Biochemist: The target is a bacterial sensory transduction regulator from Acetobacteraceae: MSEQITVASEHTLQNPLDLLEGVLSNLNWLFERRSDDEVAAEAPGQWSHYGLFFSWSSELNALYFSCSPDFKAPSNKLNQIYELVCRINERLWMGYFSLENHDNTLLFRHTLLLHGLHTFSVKNAEEMINLALKAWEEYFPAFQFVIWGGKTPLQALESCMFDCQGEA

The starting minibinder is: SKKKIIYELLRLVMRAKDEMMRSDDMDEILVRLIDRIVEIVKSLGGEVAREILPLFLKIAINIYKFVKENK

Structure prediction before any mutation:
Amino acid sequence: MSEQITVASEHTLQNPLDLLEGVLSNLNWLFERRSDDEVAAEAPGQWSHYGLFFSWSSELNALYFSCSPDFKAPSNKLNQIYELVCRINERLWMGYFSLENHDNTLLFRHTLLLHGLHTFSVKNAEEMINLALKAWEEYFPAFQFVIWGGKTPLQALESCMFDCQGEA
Amino acid sequence: SKKKIIYELLRLVMRAKDEMMRSDDMDEILVRLIDRIVEIVKSLGGEVAREILPLFLKIAINIYKFVKENK
């Protein structure tokens, strides 16, 4: 309360996870504050429920976010999935898909740099979550076409998205 | 539209996968899934049906095999 007039440096960043919990609560999504720096949540979607994970680093002033339908790529498809991931990521302005080395879990990931200011709002949190959900809703079919459908990465993308003209 | 039907079929297949993971009667689930795929595809024009049906039958069978080997 007393530091409103600390002119030399007002570099106190509030933990963005506190605001994020409010957003998740307003959505009526299940979530768990695992620690001061970690929140896990579950979001609905047309393909799956999605696990959300948020991690705050006060050292880096960075908010890490990942989103996954708990979906593992089969070992015999890894090379094709690597190619598909690369091709999809070329289309993304923000965030990216990645395949975890250890267990082949497919994740959408994004890290937001926050610089000790109140730049993180409810709208920012909603947009960040939406970024991942929209990416999964758009590209989930392509992953299934490669994994189960016998399509190459390019064929899968052509089957799913290339004829789309932003239908309203 | 073609995209709408593809997405409907994919939702159906993903739901069936979850059901197969939880059930001992995977064969019956597969038969029901195939019947539903055919029923939905029959509502399409012939050219679109010829593209979509083989794809989703392959997906259904591959998912069944995967679940059976990993259950």

Structural biologist: All structures and binding effects here are computed, not measured, and may be mistaken.

Biochemist: In what direction, if any, would the binder swaps K3L, R11H, N62R and I63Y move binding?

Structural biologist: K3 grazes target C160, R11 hydrogen-bonds to target Q46, and N62 and I63 rest on target W148, N62 also bonding to its backbone. The prediction is sharply downward. No reliable pose emerges; lost hydrogen bonds or crowding around W148 could be responsible.

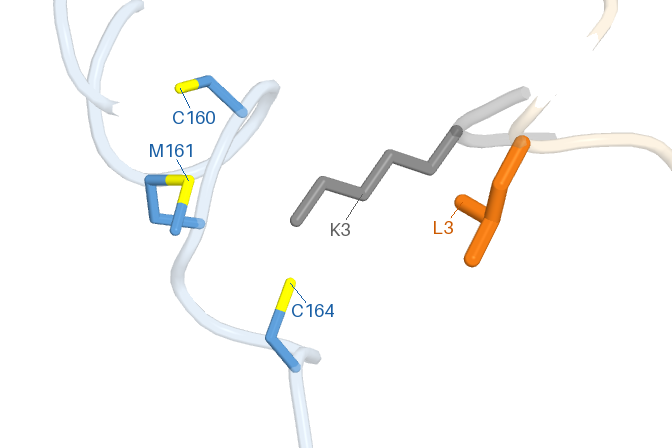
K3L overlaid on the earlier pose near target C160 and C164, with the old side chain gray, the new orange and target residues blue. The close-ups each come from a single predicted structure, whose polar contacts are dashed; the text goes by what most predictions agree on, which may be fewer bonds.

Biochemist: What is the net effect of I63L alone?

Structural biologist: I63, on helix 3, leans against target W148. No net effect is predicted, so the start remains our reference, the design to beat. Leucine keeps that contact, presumably because it is similarly sized and nonpolar.

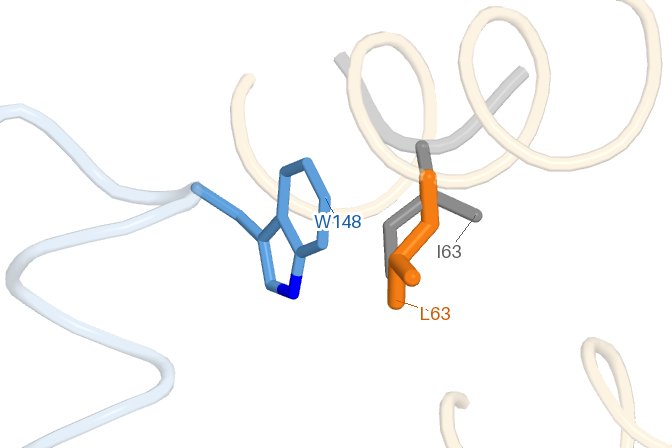
I63L beside target W148.

Biochemist: Does I63M, at that same contact with target W148, enhance binding?

Structural biologist: No, predicted binding is essentially unaltered, and isoleucine stays. Methionine also reaches the ring, suggesting that this spot accepts several hydrophobic shapes.

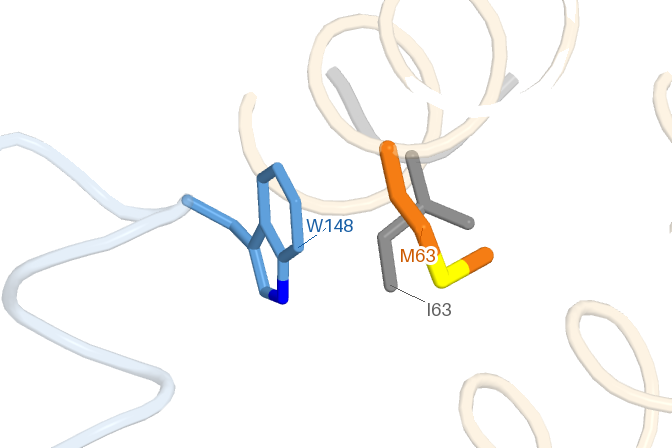
I63M beside target W148.

Biochemist: Could K17R weaken the interaction?

Structural biologist: K17, on helix 1, only brushes target W148. Weakening is unlikely; binding is predicted to strengthen, and this becomes the reference. Arginine hydrogen-bonds to the backbone of target D70, and binder F66 gains contact with target P74. The longer side chain, rich in hydrogen-bond donors, probably reaches that loop more easily.

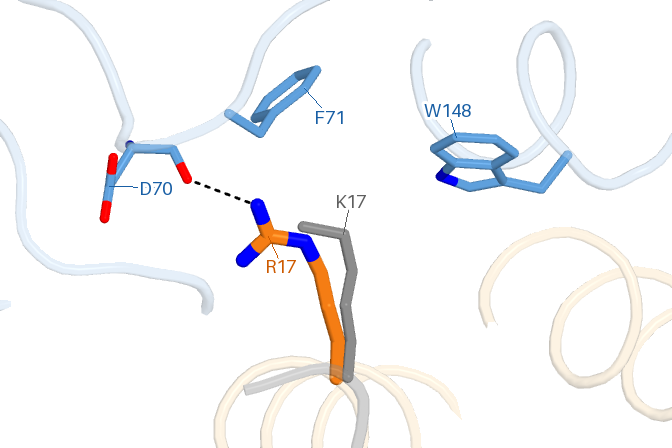
K17R with target D70, F71 and W148.

Biochemist: Evaluate L10A, L55M, I59E and F66L: better binder, worse or equivalent?

Structural biologist: L10 sits against target W47, P141 and Q144, while the other three line the target surface around W148 and G149. A far worse binder is predicted, with no dependable pose. Shrinking L10 and putting a charge at the nonpolar position 59 are both plausible causes.

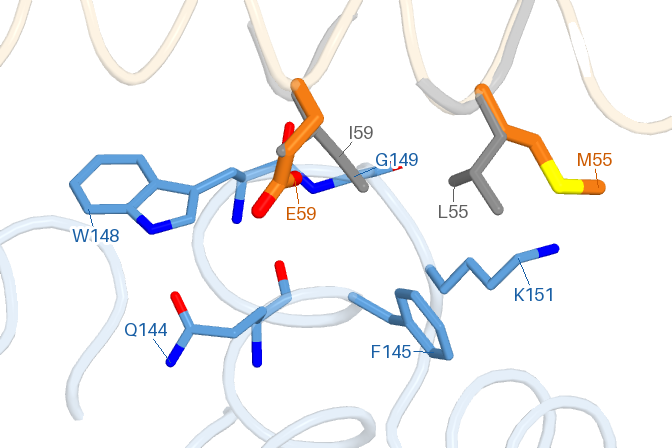
I59E and L55M overlaid on the earlier pose near target F145, W148 and G149.

Biochemist: Which way would L10D, R17F, F56M and K58R move binding?

Structural biologist: L10 occupies the target's W47 patch, R17 bonds to target D70, F56 skims target F145, and K58 meets target G149. Steeply downward, the prediction says, without a convincing pose. Burying aspartate is probably costly, and phenylalanine cannot supply arginine's hydrogen bond.

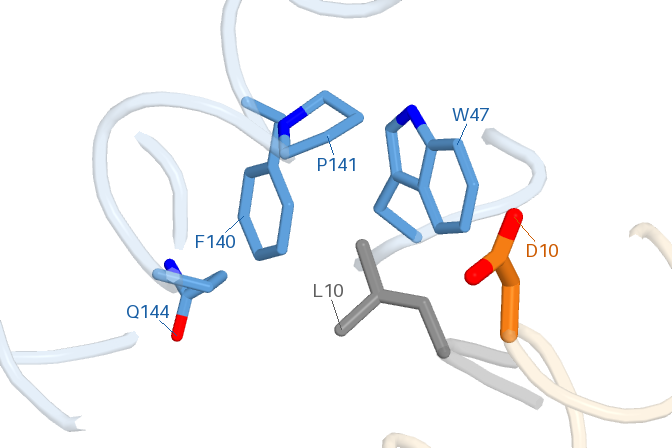
L10D overlaid on the earlier pose among target W47, F140, P141 and Q144.

Biochemist: What is the net effect of K3N, L10R, R17Y and V48F?

Structural biologist: L10 and R17 hold those same contacts, K3 lightly touches target C160, and V48 has no lasting partner. A large net loss is predicted, and the placement is uncertain. Charge of either sign may suit position 10 poorly, though neither swap is isolated.

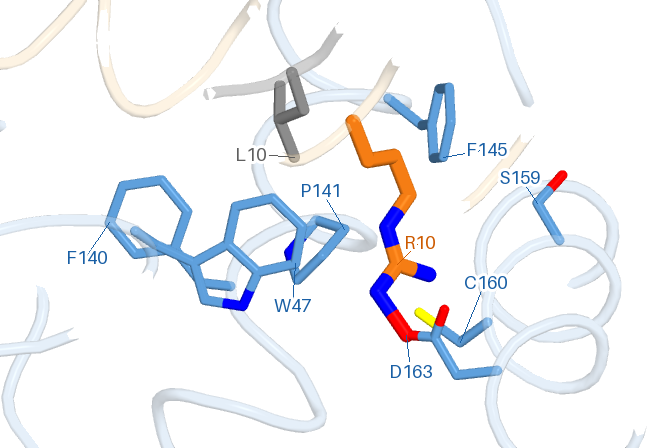
L10R with target W47, F140, P141 and F145.

Biochemist: Does the mutant with D35N, V38K, V48K and I59V enhance binding?

Structural biologist: Only I59 steadily touches the target, at F145, W148 and G149. No, computed binding is about the same, and the reference stands. Valine retains only W148, while binder F56 settles against target F145, perhaps compensating for the smaller side chain.

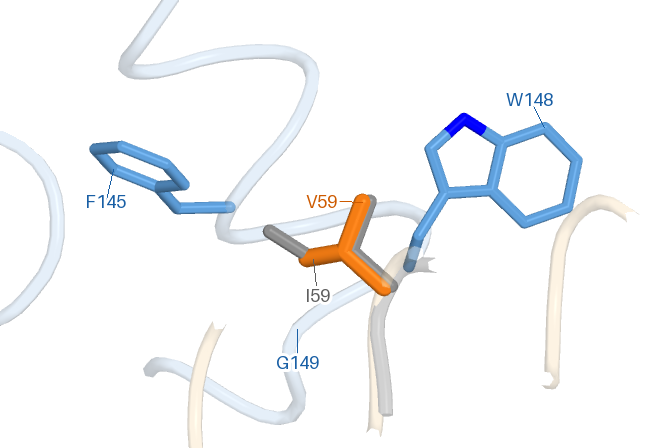
I59V with target F145, W148 and G149.

Biochemist: Could K3R, Y7W, R17H and I63V weaken the interaction?

Structural biologist: On the target, K3 grazes C160, Y7 lies against W47 and P141, R17 bonds to D70, and I63 meets W148. Yes, weaker binding is predicted. Tryptophan adds contact with target C160 and valine keeps W148, but histidine has no steady partner. Losing arginine's bond may outweigh the extra packing.

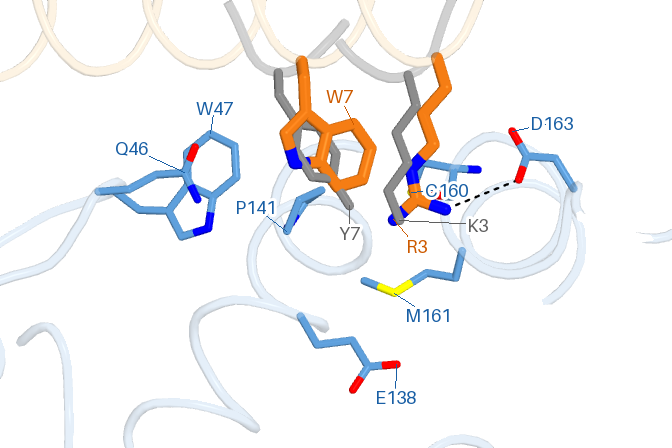
Y7W and K3R near target W47, P141, C160 and D163.

Biochemist: Is the mutant with Y7Q, R11M, I63T and F66Y better, worse or equivalent?

Structural biologist: Y7 and R11 both contact target W47, with R11 bonding to target Q46; I63 and F66 contact target W148. It is predicted to be much worse. No trustworthy pose appears, but disturbing the partners of both tryptophans at once could explain it.

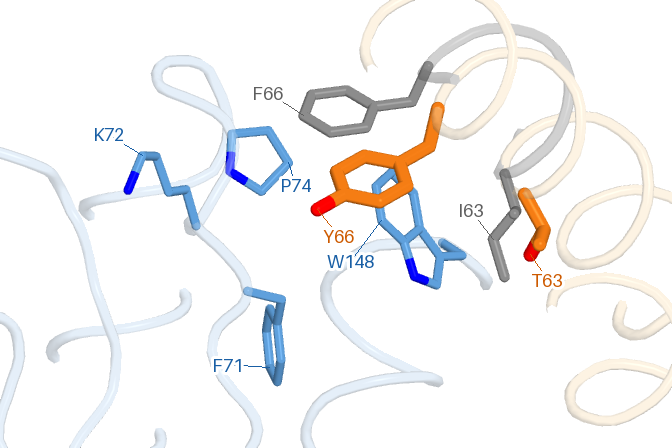
F66Y and I63T near target F71, K72, P74 and W148.

Biochemist: In what direction would S1R, K2P, R11K and F66S move binding?

Structural biologist: S1 and K2 have no stable contacts; R11 engages target Q46 and W47, and F66 target P74 and W148. Predicted binding moves downward. R1 gains a salt bridge to target E167, but K11 lacks the Q46 hydrogen bond and S66 loses P74. Those losses seem to outweigh an ion pair near the chain ends.

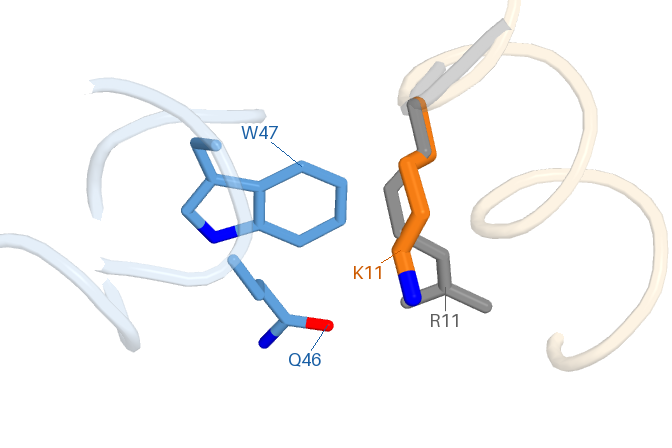
R11K beside target Q46 and W47.

Biochemist: What is the net effect of K2P, M14N, F56T and F66Y?

Structural biologist: M14 rests on target F140 and Q144, and F66 on target P74 and W148; F56 skims target F145, and K2 is free. A net loss is predicted. N14 meets target W47 and hydrogen-bonds to Q144, and Y66 bonds to target K72's backbone, while binder L10 loses Q144. These contacts don't clearly explain the loss; proline or threonine might unsettle the helices.

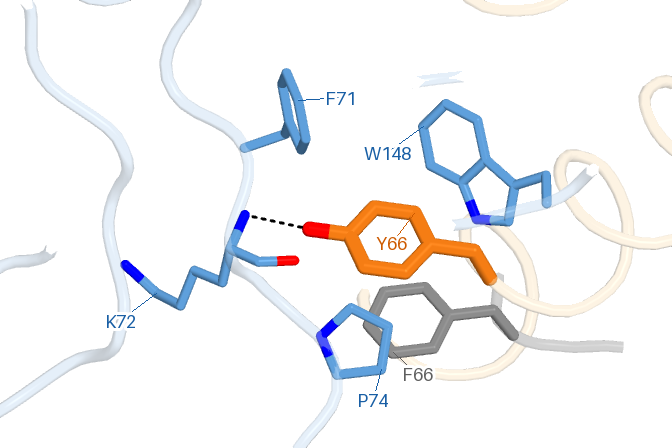
F66Y with target F71, K72, P74 and W148.

Biochemist: Does combining K2D, I6L, D18R and V31E enhance binding?

Structural biologist: Of these, only I6 has a steady contact, with target F145. Yes, predicted binding improves, and all four enter the reference. L6 loses that contact, but R18 hydrogen-bonds to target W47's backbone, and binder K3 to target C160's. Exchanging negative for positive charge near target D70 may help, although no swap can be credited alone.

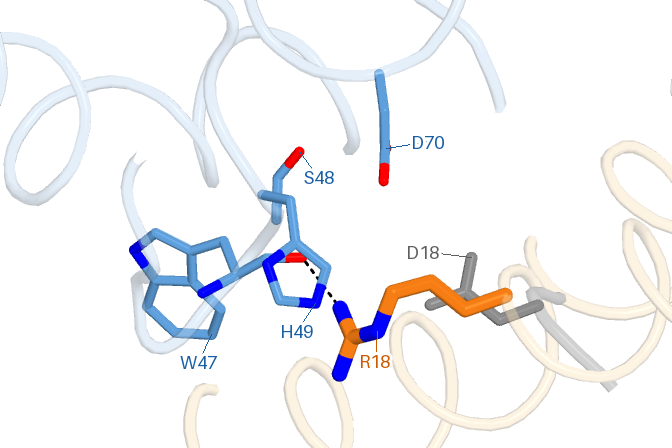
D18R with target W47, S48, H49 and D70.

Biochemist: Could L10N, R11I, R17H and K58F weaken the interaction?

Structural biologist: L10 and R11 adjoin target W47, K58 meets target G149, and R17 now also forms a salt bridge with target D70. Yes, a large weakening is expected. N10 hydrogen-bonds to target Q144, but binder positions 7, 10 and 18 lose W47, and the bonds to target Q46 and D70 vanish. The new polar contacts apparently cannot repay that.

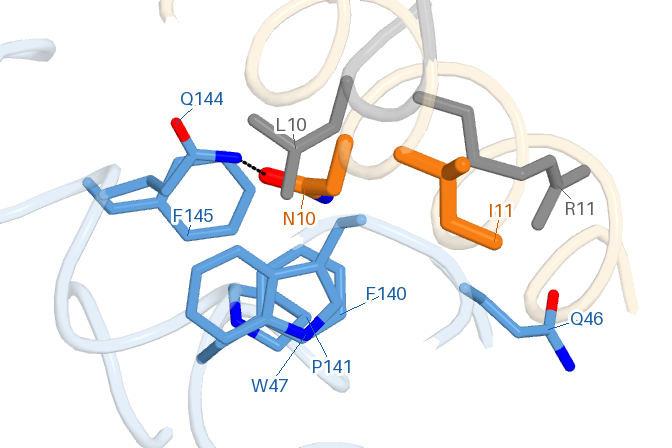
L10N and R11I near target Q46, W47, F140 and Q144.

Biochemist: Evaluate M14N, R36E, G45P and K65L: better, worse or equivalent?

Structural biologist: M14 touches target W47, F140 and Q144; the rest have no steady partners. The prediction is a better binder, which becomes the reference. N14 keeps W47 and hydrogen-bonds to Q144. Binder L10 shifts from Q144 to target F145, while R17 trades its backbone bond from target D70 to W47 and meets target W148. Asparagine may improve the fit, but M14N also appeared in a losing mutant, so the other swaps may matter.

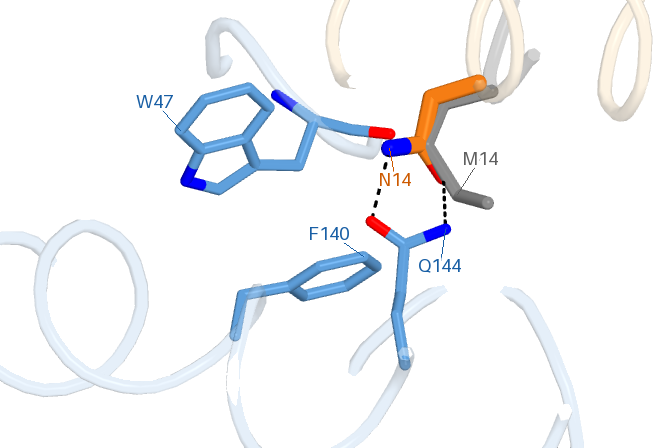
M14N with target W47, F140 and Q144.

Biochemist: Which way, if any, would M21E move binding?

Structural biologist: M21, on helix 1, just brushes target D70. Downward, by prediction. Glutamate only grazes target D70 and F71, and binder F66 loses its contact with F71. Repulsion between the two carboxylates is a likely reason.

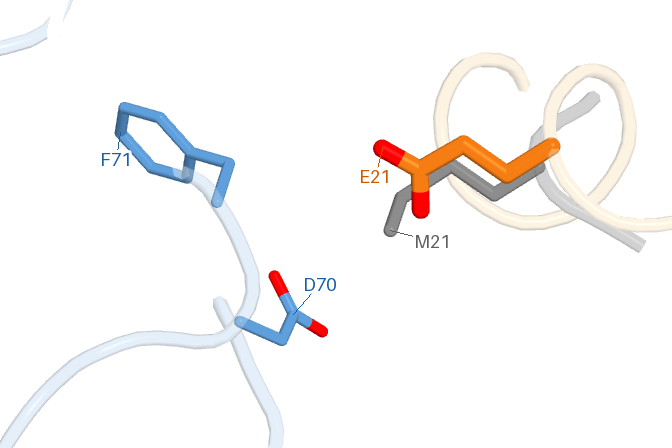
M21E near target D70 and F71.

Biochemist: What is the net effect of L6I, R18Y, L55I and F66K?

Structural biologist: L6 and L55 now both touch target F145, R18 skims the target's W47 loop, and F66 nestles among target F71, P74 and W148. A heavy net loss is predicted, with no credible pose. Lysine in that nonpolar cluster is a reasonable suspect, though the others could contribute.

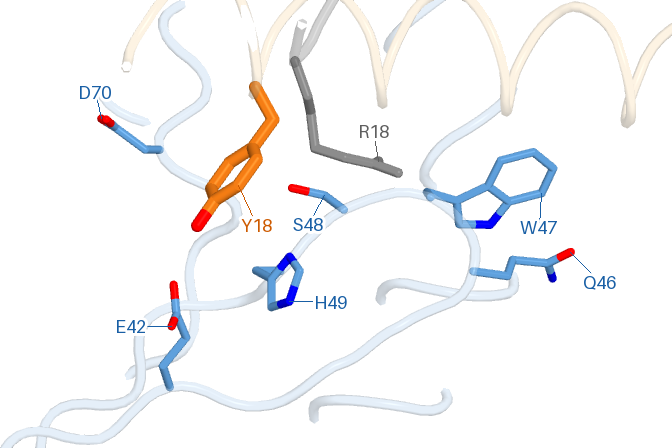
R18Y near target Q46, W47, H49 and D70.

Biochemist: Does the mutant with L10D, M21A, I59W and F66I enhance binding?

Structural biologist: L10, I59 and F66 together cover target W47, F145 and W148, while M21 grazes target D70. No, predicted binding falls greatly. The binder adopts a different pose, in which none of the four new residues holds a contact. Charge at 10 and bulk at 59 may be incompatible with the original fit.

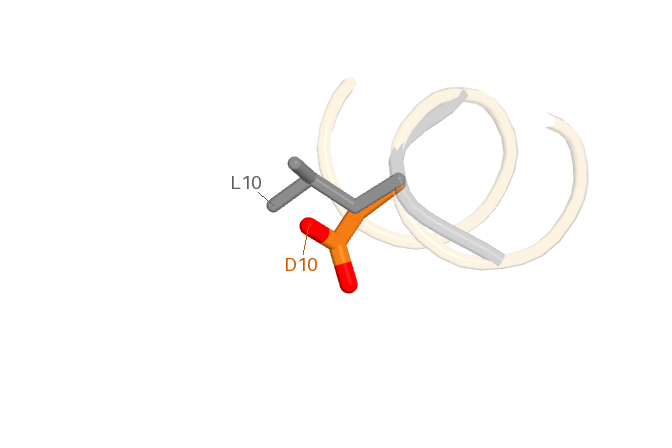
L10D with the old binder overlaid on the new pose, and no target residue close enough to draw.

Biochemist: Could V13I, M21L, I61T and Y64K weaken the interaction?

Structural biologist: V13 and M21 lightly touch target Q144 and D70, respectively; I61 and Y64 have no regular partners. Yes, it is predicted to weaken. I13 still grazes Q144 and L21 loses touch. Elsewhere, binder K3, Y7 and L10 lose target C160, P141 and F145, respectively, so helix 1 may shift indirectly.

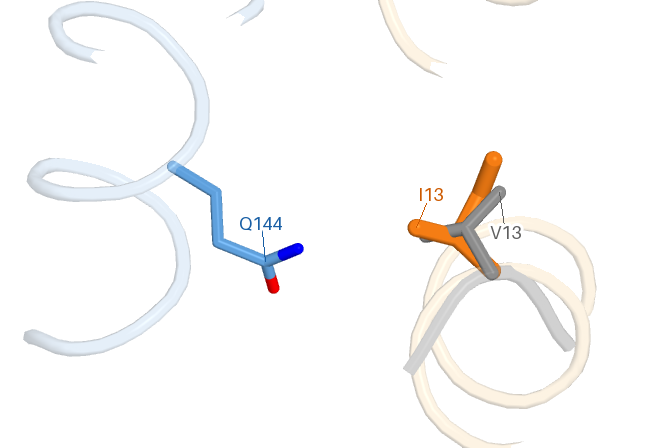
V13I beside target Q144.

Biochemist: Which design comes out best overall?

Structural biologist: The one carrying K17R, then K2D, I6L, D18R and V31E, then M14N, R36E, G45P and K65L. It is predicted to bind far better than the start, with a confidently modelled interface.

Its sequence is: SDKKILYELLRLVNRARREMMRSDDMDEILERLIDEIVEIVKSLPGEVAREILPLFLKIAINIYLFVKENK

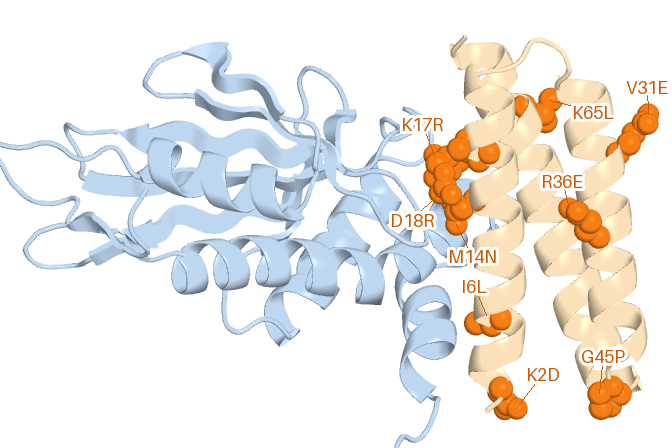
The final complex, with the target pale blue, the binder pale orange and side chains that differ from the start as orange spheres.

Biochemist: What does this target want from a binder?

Structural biologist: The predictions favor nonpolar packing around the target's W47, F145 and W148, edged with hydrogen bonds. On binder helix 1, that means aromatic Y7 and aliphatic L10 against target W47 and P141, R11 bonding to target Q46, and R17 pairing with target D70. Binder N14, bonding to target Q144, and R18 fit too, though each is favored only alongside other swaps.

On helix 3, they favor hydrophobic L55 and I59 over target F145 and G149, N62 bonding to target W148's backbone, and aromatic F66 among target F71, P74 and W148. Position 63 accepts isoleucine, leucine or methionine.

They disfavor glutamate at binder position 21, near target D70. With less certainty, since those swaps come in groups, they also disfavor small, polar or charged residues at 10, charge or great bulk at 59, and giving up R11, R17 or F66.